# Mutating a minibinder against PhnB

The target is the PhnB protein from Alphaproteobacteria. Its binding site spreads across several strands and the adjoining loops and helix, mixing aromatic and methionine side chains with charged ones.

Target sequence: MKANTYIFFDSNCREAFAFYEKLGIGTVQDIITNKDAPPGQQYDPARADNVMHASLKIGDVLVMASDMPKDWYKKPEGYNIHLTAPNVTEAERLFAALSEGGEVQMPLEKTFWAERFGACVDRFNIPWMVSVDPAPAE

Starting binder, 66 residues long: SSEEERAEEAQILTSRAFVGQFFASMLLQQIEEENGGEPTEEQRQELRFYARMYERFQEDLRRVLQ

The predicted pose of the binder on its target:
Amino acid sequence: MKANTYIFFDSNCREAFAFYEKLGIGTVQDIITNKDAPPGQQYDPARADNVMHASLKIGDVLVMASDMPKDWYKKPEGYNIHLTAPNVTEAERLFAALSEGGEVQMPLEKTFWAERFGACVDRFNIPWMVSVDPAPAE
Amino acid sequence: SSEEERAEEAQILTSRAFVGQFFASMLLQQIEEENGGEPTEEQRQELRFYARMYERFQEDLRRVLQ
């Protein structure tokens, strides 16, 4: 049995996945758009760049996505993509970049159970949690 | 390995095929809710597009599974 996350974007999936790849969160595996339709198949030219399917590999996890048609798009709520960063420096870099132009829900700070923990919604409406595991005991 | 790469490709192609069915199903539900099951010309064109892209995604999946 396998589970993967499937997420929907408001016409900005390509830009979002390129941003995540630039940050080093994952590697884009594919992007299929409306203009990739077979020769002779008609599509709305205004939606030529609409992403029908894309995938991003984050470590061993395959995250898949599409642009949701305007009439059906709703801002996603009640979930998060959780990143465990390798250290505080990376967590701070990732959290600052993801939260820029978005909304900080919990500032990235030390908690009683994590060396760092924070939550934000990025500019593409994707909710993230970023954490750093506690330092090993001495 | 090339086996892991083919397995991952099959996962991606399976997901493409599935999402085409999902969008077609949402459109059919919208047609039923809005028009009592009678699609507009724009909705017919959109259904044809999803049907054709779904067929293409299925062909791609079969190619990998051979």

All structures and binding outcomes here are computer predictions, not measurements. Each step mutates the binder and is compared with the working design, the best version so far.

## Step 1: Ile12→Leu + Arg16→Thr

In the binder's first helix, Ile12 only grazes the target, while Arg16 forms a salt bridge with target Asp30 and lies against Ile32 and His53. The modelled interface deteriorates sharply, leaving no reliable pose. Losing the salt bridge is a plausible cause.

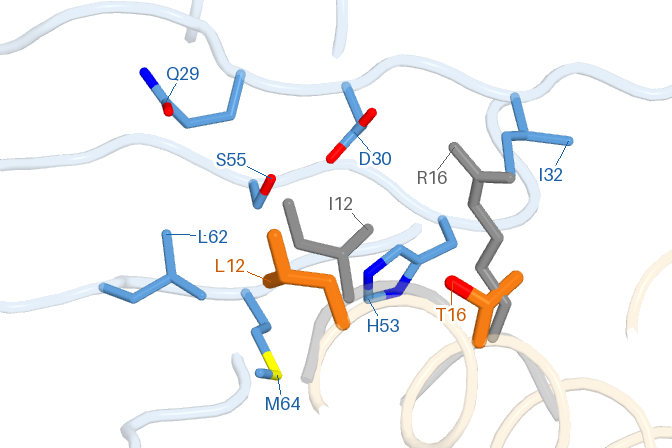
Ile12→Leu + Arg16→Thr near target Asp30 and His53, with old side chains gray, new ones orange and target residues blue. Dashes in these pictures mark polar contacts in a single prediction; the description keeps to bonds found in a majority of the models.

## Step 2: Arg48→Gln + Phe57→Ile

In the second helix, Arg48 brushes target Gln41, and Phe57 rests on target Ile32 and Met52. A large deterioration follows, and the binder cannot be placed confidently. Isoleucine may be too short for that hydrophobic patch.

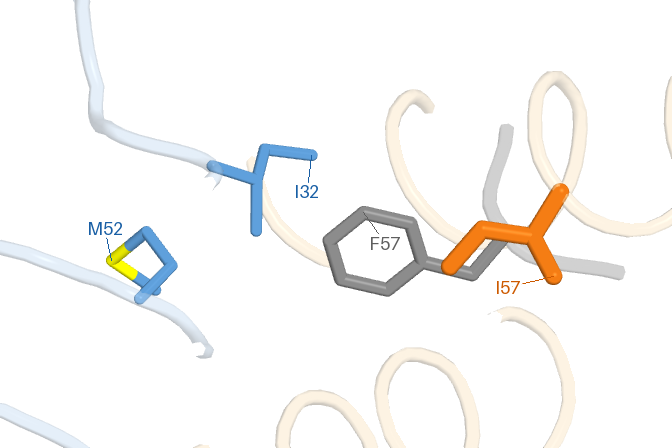
Phe57→Ile beside target Ile32 and Met52.

## Step 3: Arg16→Lys

Arg16, the partner of target Asp30, now changes alone. The modelled interface improves, and the mutation is kept. Lysine holds the same salt bridge and packing, so the contacts do not explain the gain.

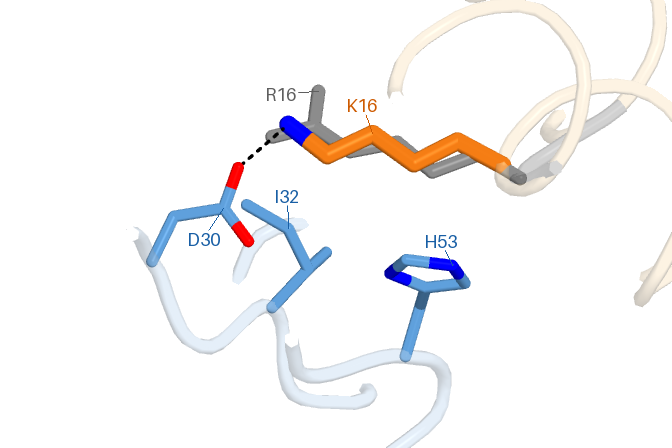
Arg16→Lys beside target Asp30, Ile32 and His53.

## Step 4: Glu33→Arg + Arg52→Ala + Met53→Phe

Glu33, in the first helix, has no lasting target contact; in the second, Arg52 touches target Gln41 and Met53 touches target Ala37. Together the mutations improve the modelled interface and join the working design.

Arg33 stays free, Ala52 fits against target Pro38 and Gln41, and Phe53 reaches target Ile32, Asp36, Ala37 and Met52. The ring's broader packing may help, though its share is not isolated.

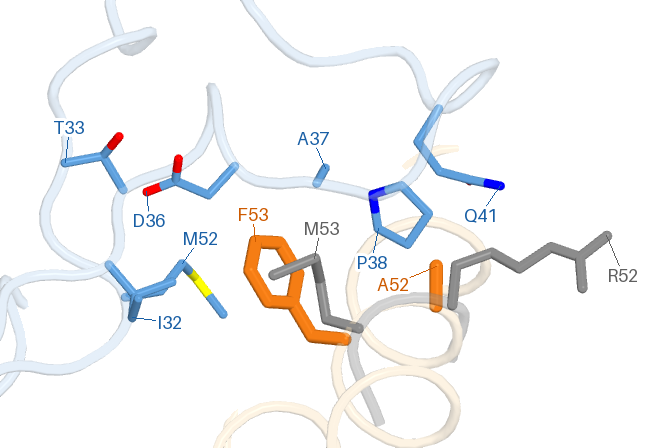
Arg52→Ala + Met53→Phe near target Ala37, Pro38, Gln41 and Met52.

## Step 5: Phe22→Asn + Phe23→Tyr + Phe49→Ile

In the first helix, Phe22 meets target Phe8 and Met68, and Phe23 meets target Met52, Ser66, Met68, Pro69 and Trp72. In the second, Phe49 covers target Asn34, Ala37 and Tyr43. The modelled interface deteriorates greatly, with no dependable pose, probably because several nonpolar contacts are disturbed at once.

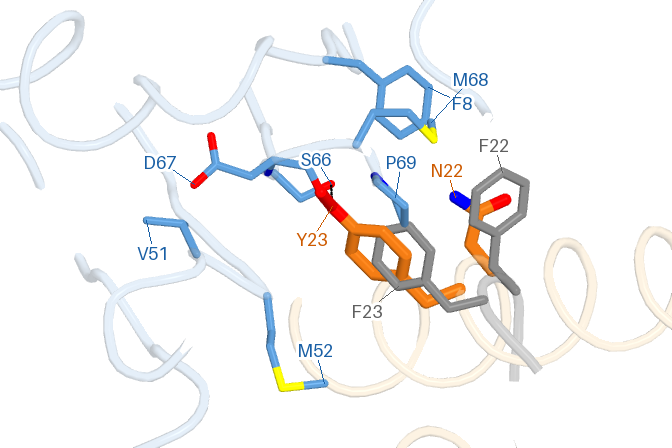
Phe22→Asn + Phe23→Tyr near target Phe8, Met52 and Met68.

## Step 6: Ser15→Gly

Ser15, in the first helix, hydrogen-bonds to target His53 and nestles against it and Met64. The modelled interface deteriorates. Glycine hardly reaches either residue; the missing hydroxyl is a likely cause, and glycine may also loosen the helix.

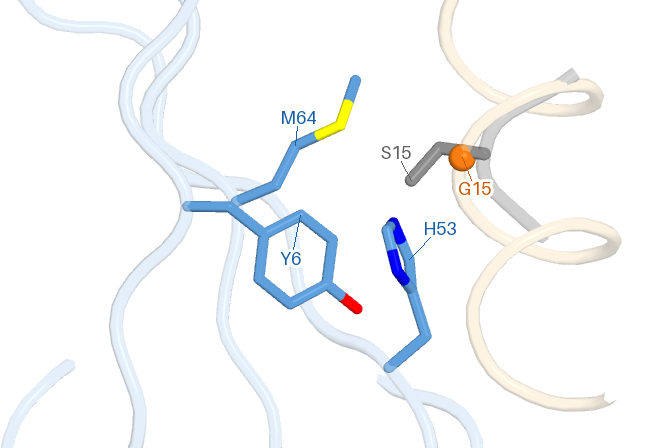
Ser15→Gly beside target Tyr6, His53 and Met64.

## Step 7: Glu8→Ala + Arg56→Gln

Glu8, early in the first helix, pairs with target Lys57 and touches Leu62; Arg56, in the second, leans on target Pro38. The result is a poorer modelled interface. Gln56 keeps its contact while Ala8 has none, which points toward the lost salt bridge.

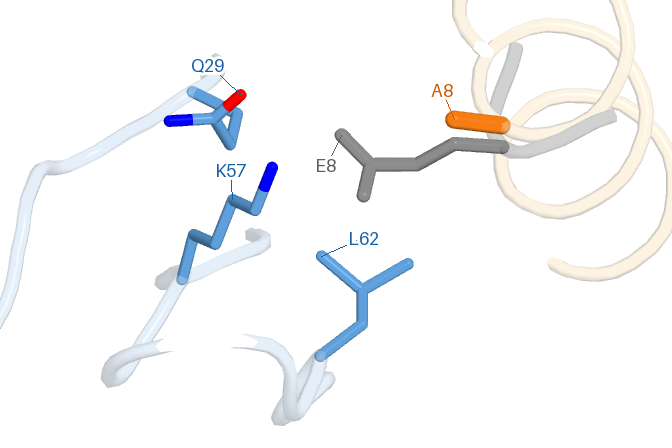
Glu8→Ala near target Lys57 and Leu62.

## Step 8: Gln11→Glu + Leu27→Ser

Along the first helix, Gln11 hydrogen-bonds to target Asn4 and touches Leu62, while Leu27 lies on target Trp72. The modelled interface improves, and both mutations carry forward.

Glu11 retains those contacts and adds a salt bridge to target Lys2. Ser27 largely releases Trp72, and binder Gln30 gains a hydrogen bond to target Lys70. The new polar pairings may outweigh the lost packing.

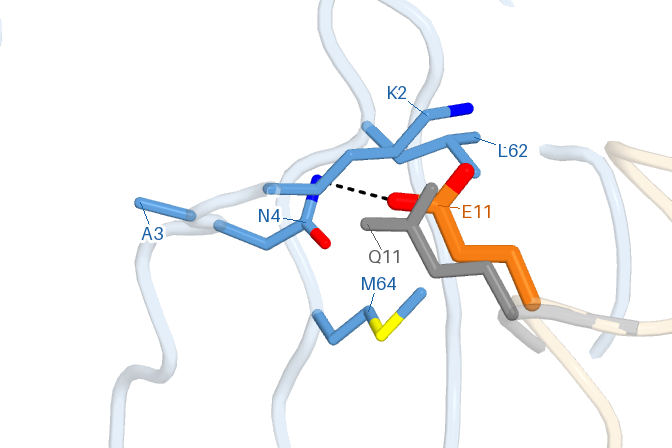
Gln11→Glu beside target Lys2, Asn4 and Leu62.

## Step 9: Glu8→Lys + Phe23→Arg

Glu8 pairs with target Lys57, and Phe23 now sits among target Phe8, Met52, Ser66 and Pro69. The deterioration is severe, and no trustworthy pose emerges. Repulsion between lysines and a charge in a largely nonpolar site could both contribute.

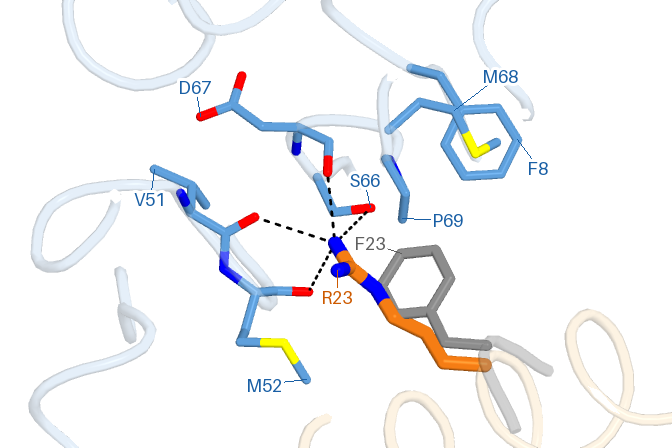
Phe23→Arg near target Phe8, Met52 and Pro69.

## Step 10: Arg48→Asp + Phe57→Trp

Arg48 skims target Gln41, and Phe57 by now only grazes target Ile32. This pair improves the modelled interface and enters the working design. Asp48 remains peripheral, whereas Trp57 settles on target Ile32 and Met52, suggesting that the larger ring restores useful packing.

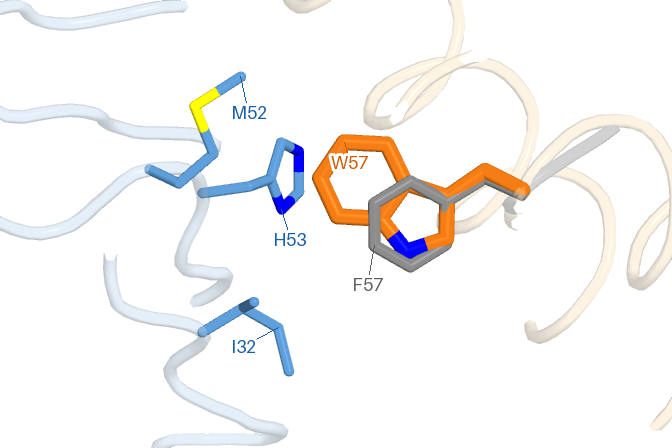
Phe57→Trp beside target Ile32 and Met52.

## Step 11: Glu11→Ser + Phe23→Gln

Glu11 engages target Lys2 and Asn4, and Phe23 occupies the patch around target Phe8. The modelled interface deteriorates heavily, leaving the binder's position uncertain. Serine cannot form the salt bridge, and glutamine is probably a poor substitute for the ring.

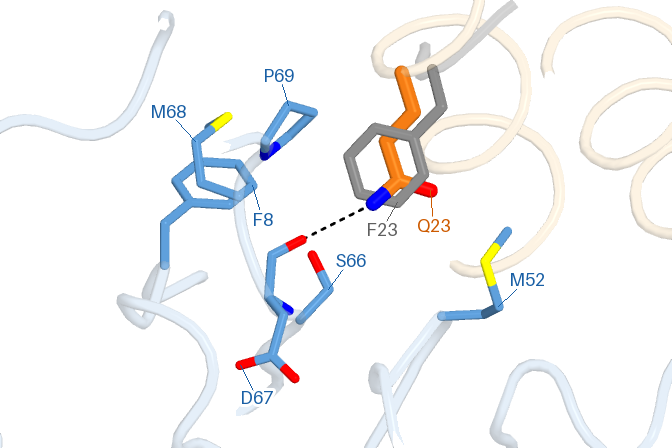
Phe23→Gln near target Phe8, Met52 and Pro69.

## Step 12: Thr14→Glu + Glu32→Gln

Neither of these first-helix residues touches the target consistently. The modelled interface is essentially unchanged, and the working design stays. The replacements also make no lasting contact, which likely explains the tolerance.

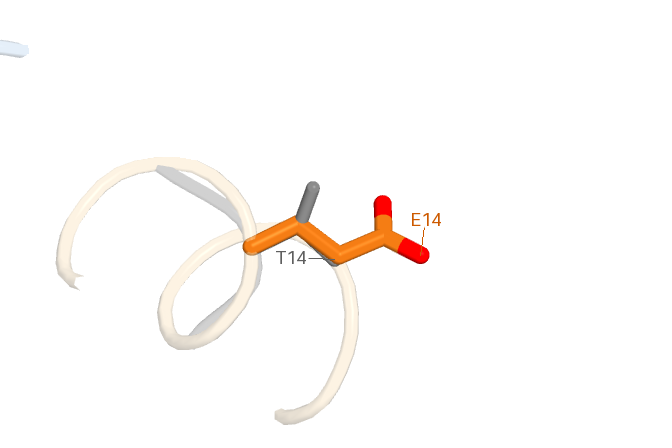
Thr14→Glu, with no target residue close enough to draw.

## Step 13: Ser15→Gly + Ser27→Ala

Ser15 hydrogen-bonds to target His53, while Ser27 brushes target Trp72. The modelled interface deteriorates sharply. Ala27 gains packing against Trp72, but that apparently cannot offset losing the hydrogen bond and binder Val19's contact with target His53.

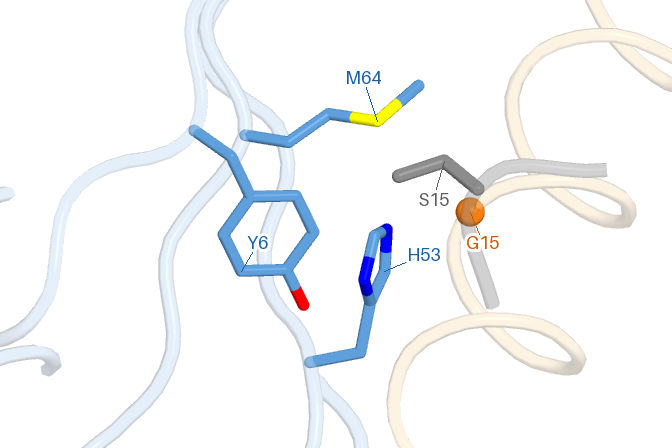
Ser15→Gly near target Tyr6, His53 and Met64.

## Step 14: Ser27→Asn + Gln30→Lys + Ala52→Ile

Ser27 skims target Trp72, Gln30 contacts target Lys70 and Trp72, and Ala52 meets target Pro38 and Gln41. A large deterioration results.

Asn27 has no stable contact, Ile52 keeps the same partners, and Lys30 switches to a salt bridge with target Asp71. Binder Glu46 loses its salt bridge to target Lys70, so the disturbance around that loop may cost more than the new pair provides.

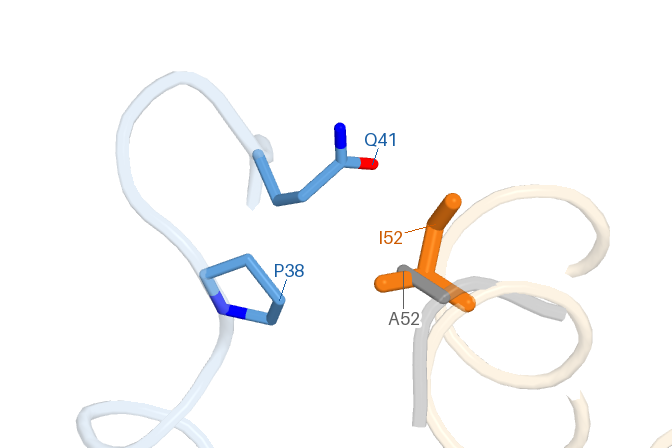
Ala52→Ile beside target Pro38 and Gln41.

## Step 15: Phe23→Tyr + Ser27→Lys

Phe23 rests on target Phe8, Met52, Ser66 and Pro69; Ser27 scarcely reaches target Trp72. The modelled interface deteriorates greatly. Lys27 lies along Trp72, and Tyr23 hydrogen-bonds to target Ser66 and the Asp67 backbone but leaves Phe8. Accommodating the hydroxyl may shift the binder unfavorably.

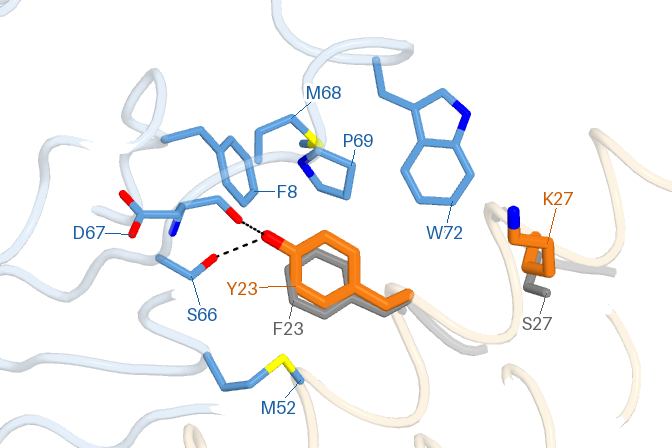
Phe23→Tyr + Ser27→Lys near target Ser66, Asp67 and Trp72.

## Step 16: Glu11→Lys + Lys16→Met

Glu11 and Lys16 form salt bridges with target Lys2 and Asp30, respectively. Changing both leaves the modelled interface far poorer. Lys11 faces a like charge, Met16 offers only packing, and binder Glu8 also loses its bridge. Broken charge complementarity is the likely reason.

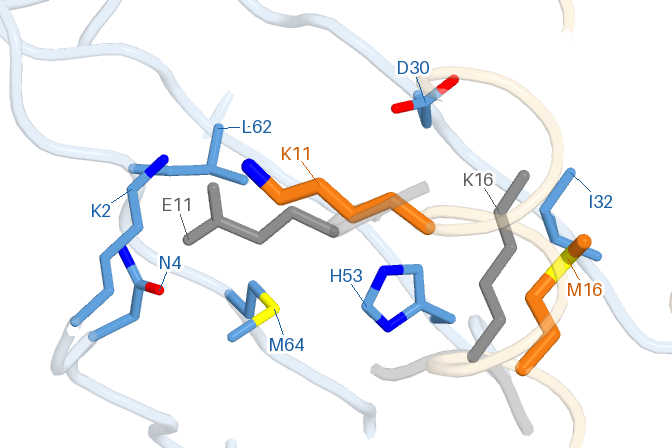
Glu11→Lys + Lys16→Met near target Lys2 and Asp30.

## Step 17: Ser15→Gln + Trp57→Met

Ser15 bonds to target His53, and Trp57 covers target Ile32 and Met52. The modelled interface deteriorates severely. Gln15 retains only target Met64, and Met57 loses steady contact. Glutamine may be too long for its site, and methionine too slender for its patch.

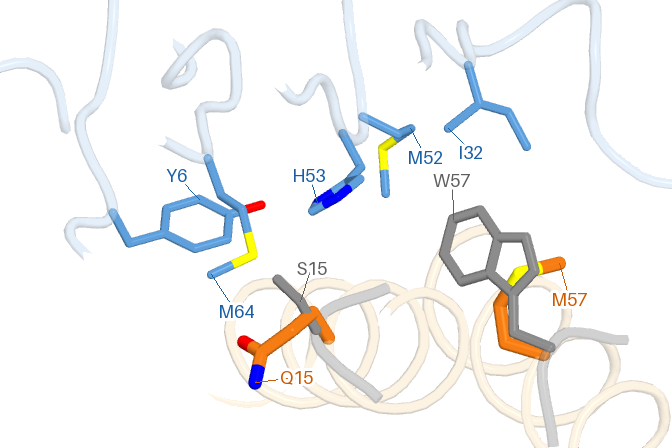
Ser15→Gln + Trp57→Met near target Ile32, Met52, His53 and Met64.

## Step 18: Lys16→Ile + Phe23→Tyr

Lys16 pairs with target Asp30, while Phe23 sits against target Phe8 and Met52. The modelled interface deteriorates steeply.

Ile16 packs without a salt bridge. Tyr23 makes the same hydrogen bonds as before, this time keeping Phe8 but leaving Met52, and binder Ser15 separates from target His53. The added bonds seem unable to repay those losses.

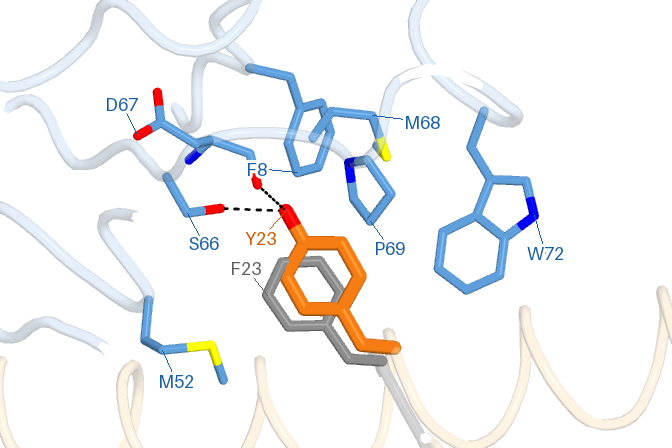
Phe23→Tyr beside target Phe8, Ser66 and Asp67.

## The resulting design

The best design carries Gln11→Glu + Arg16→Lys + Leu27→Ser + Glu33→Arg + Arg48→Asp + Arg52→Ala + Met53→Phe + Phe57→Trp. Its interface is modelled confidently and is predicted to be far better than the starting one.

Final sequence: SSEEERAEEAEILTSKAFVGQFFASMSLQQIERENGGEPTEEQRQELDFYAAFYERWQEDLRRVLQ

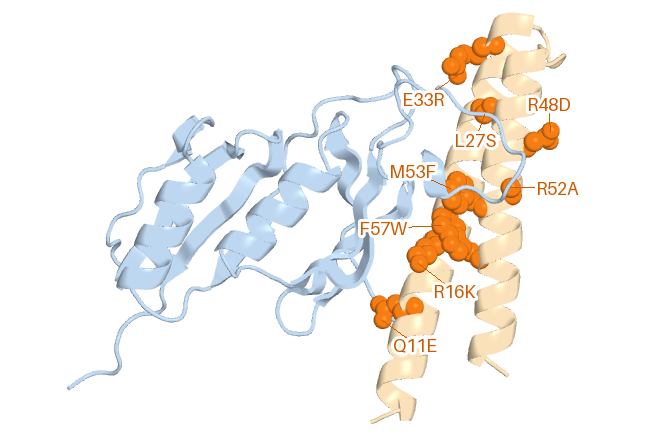
The final complex, with the target pale blue, the binder pale orange and mutated side chains as orange spheres.

## What PhnB wants from a binder

On the first helix, the predictions favor matched charges: glutamates at 8 and 11 for target Lys57 and Lys2, and lysine at 16 for target Asp30. They also favor a small hydrogen-bonding serine at 15 against target His53, and phenylalanines at 22 and 23 around target Phe8.

On the second helix, they favor aromatic packing, with Phe49 by target Tyr43, Phe53 over target Ala37 and Met52, and Trp57 on target Ile32 and Met52, alongside a small alanine at 52.

The predictions argue against removing or reversing those charges, putting glycine at 15, shrinking the side chain at 57, or adding polarity at 23, even as tyrosine. Only Arg16→Lys and Ser15→Gly are tested alone, so the other preferences are inferred from combined mutations.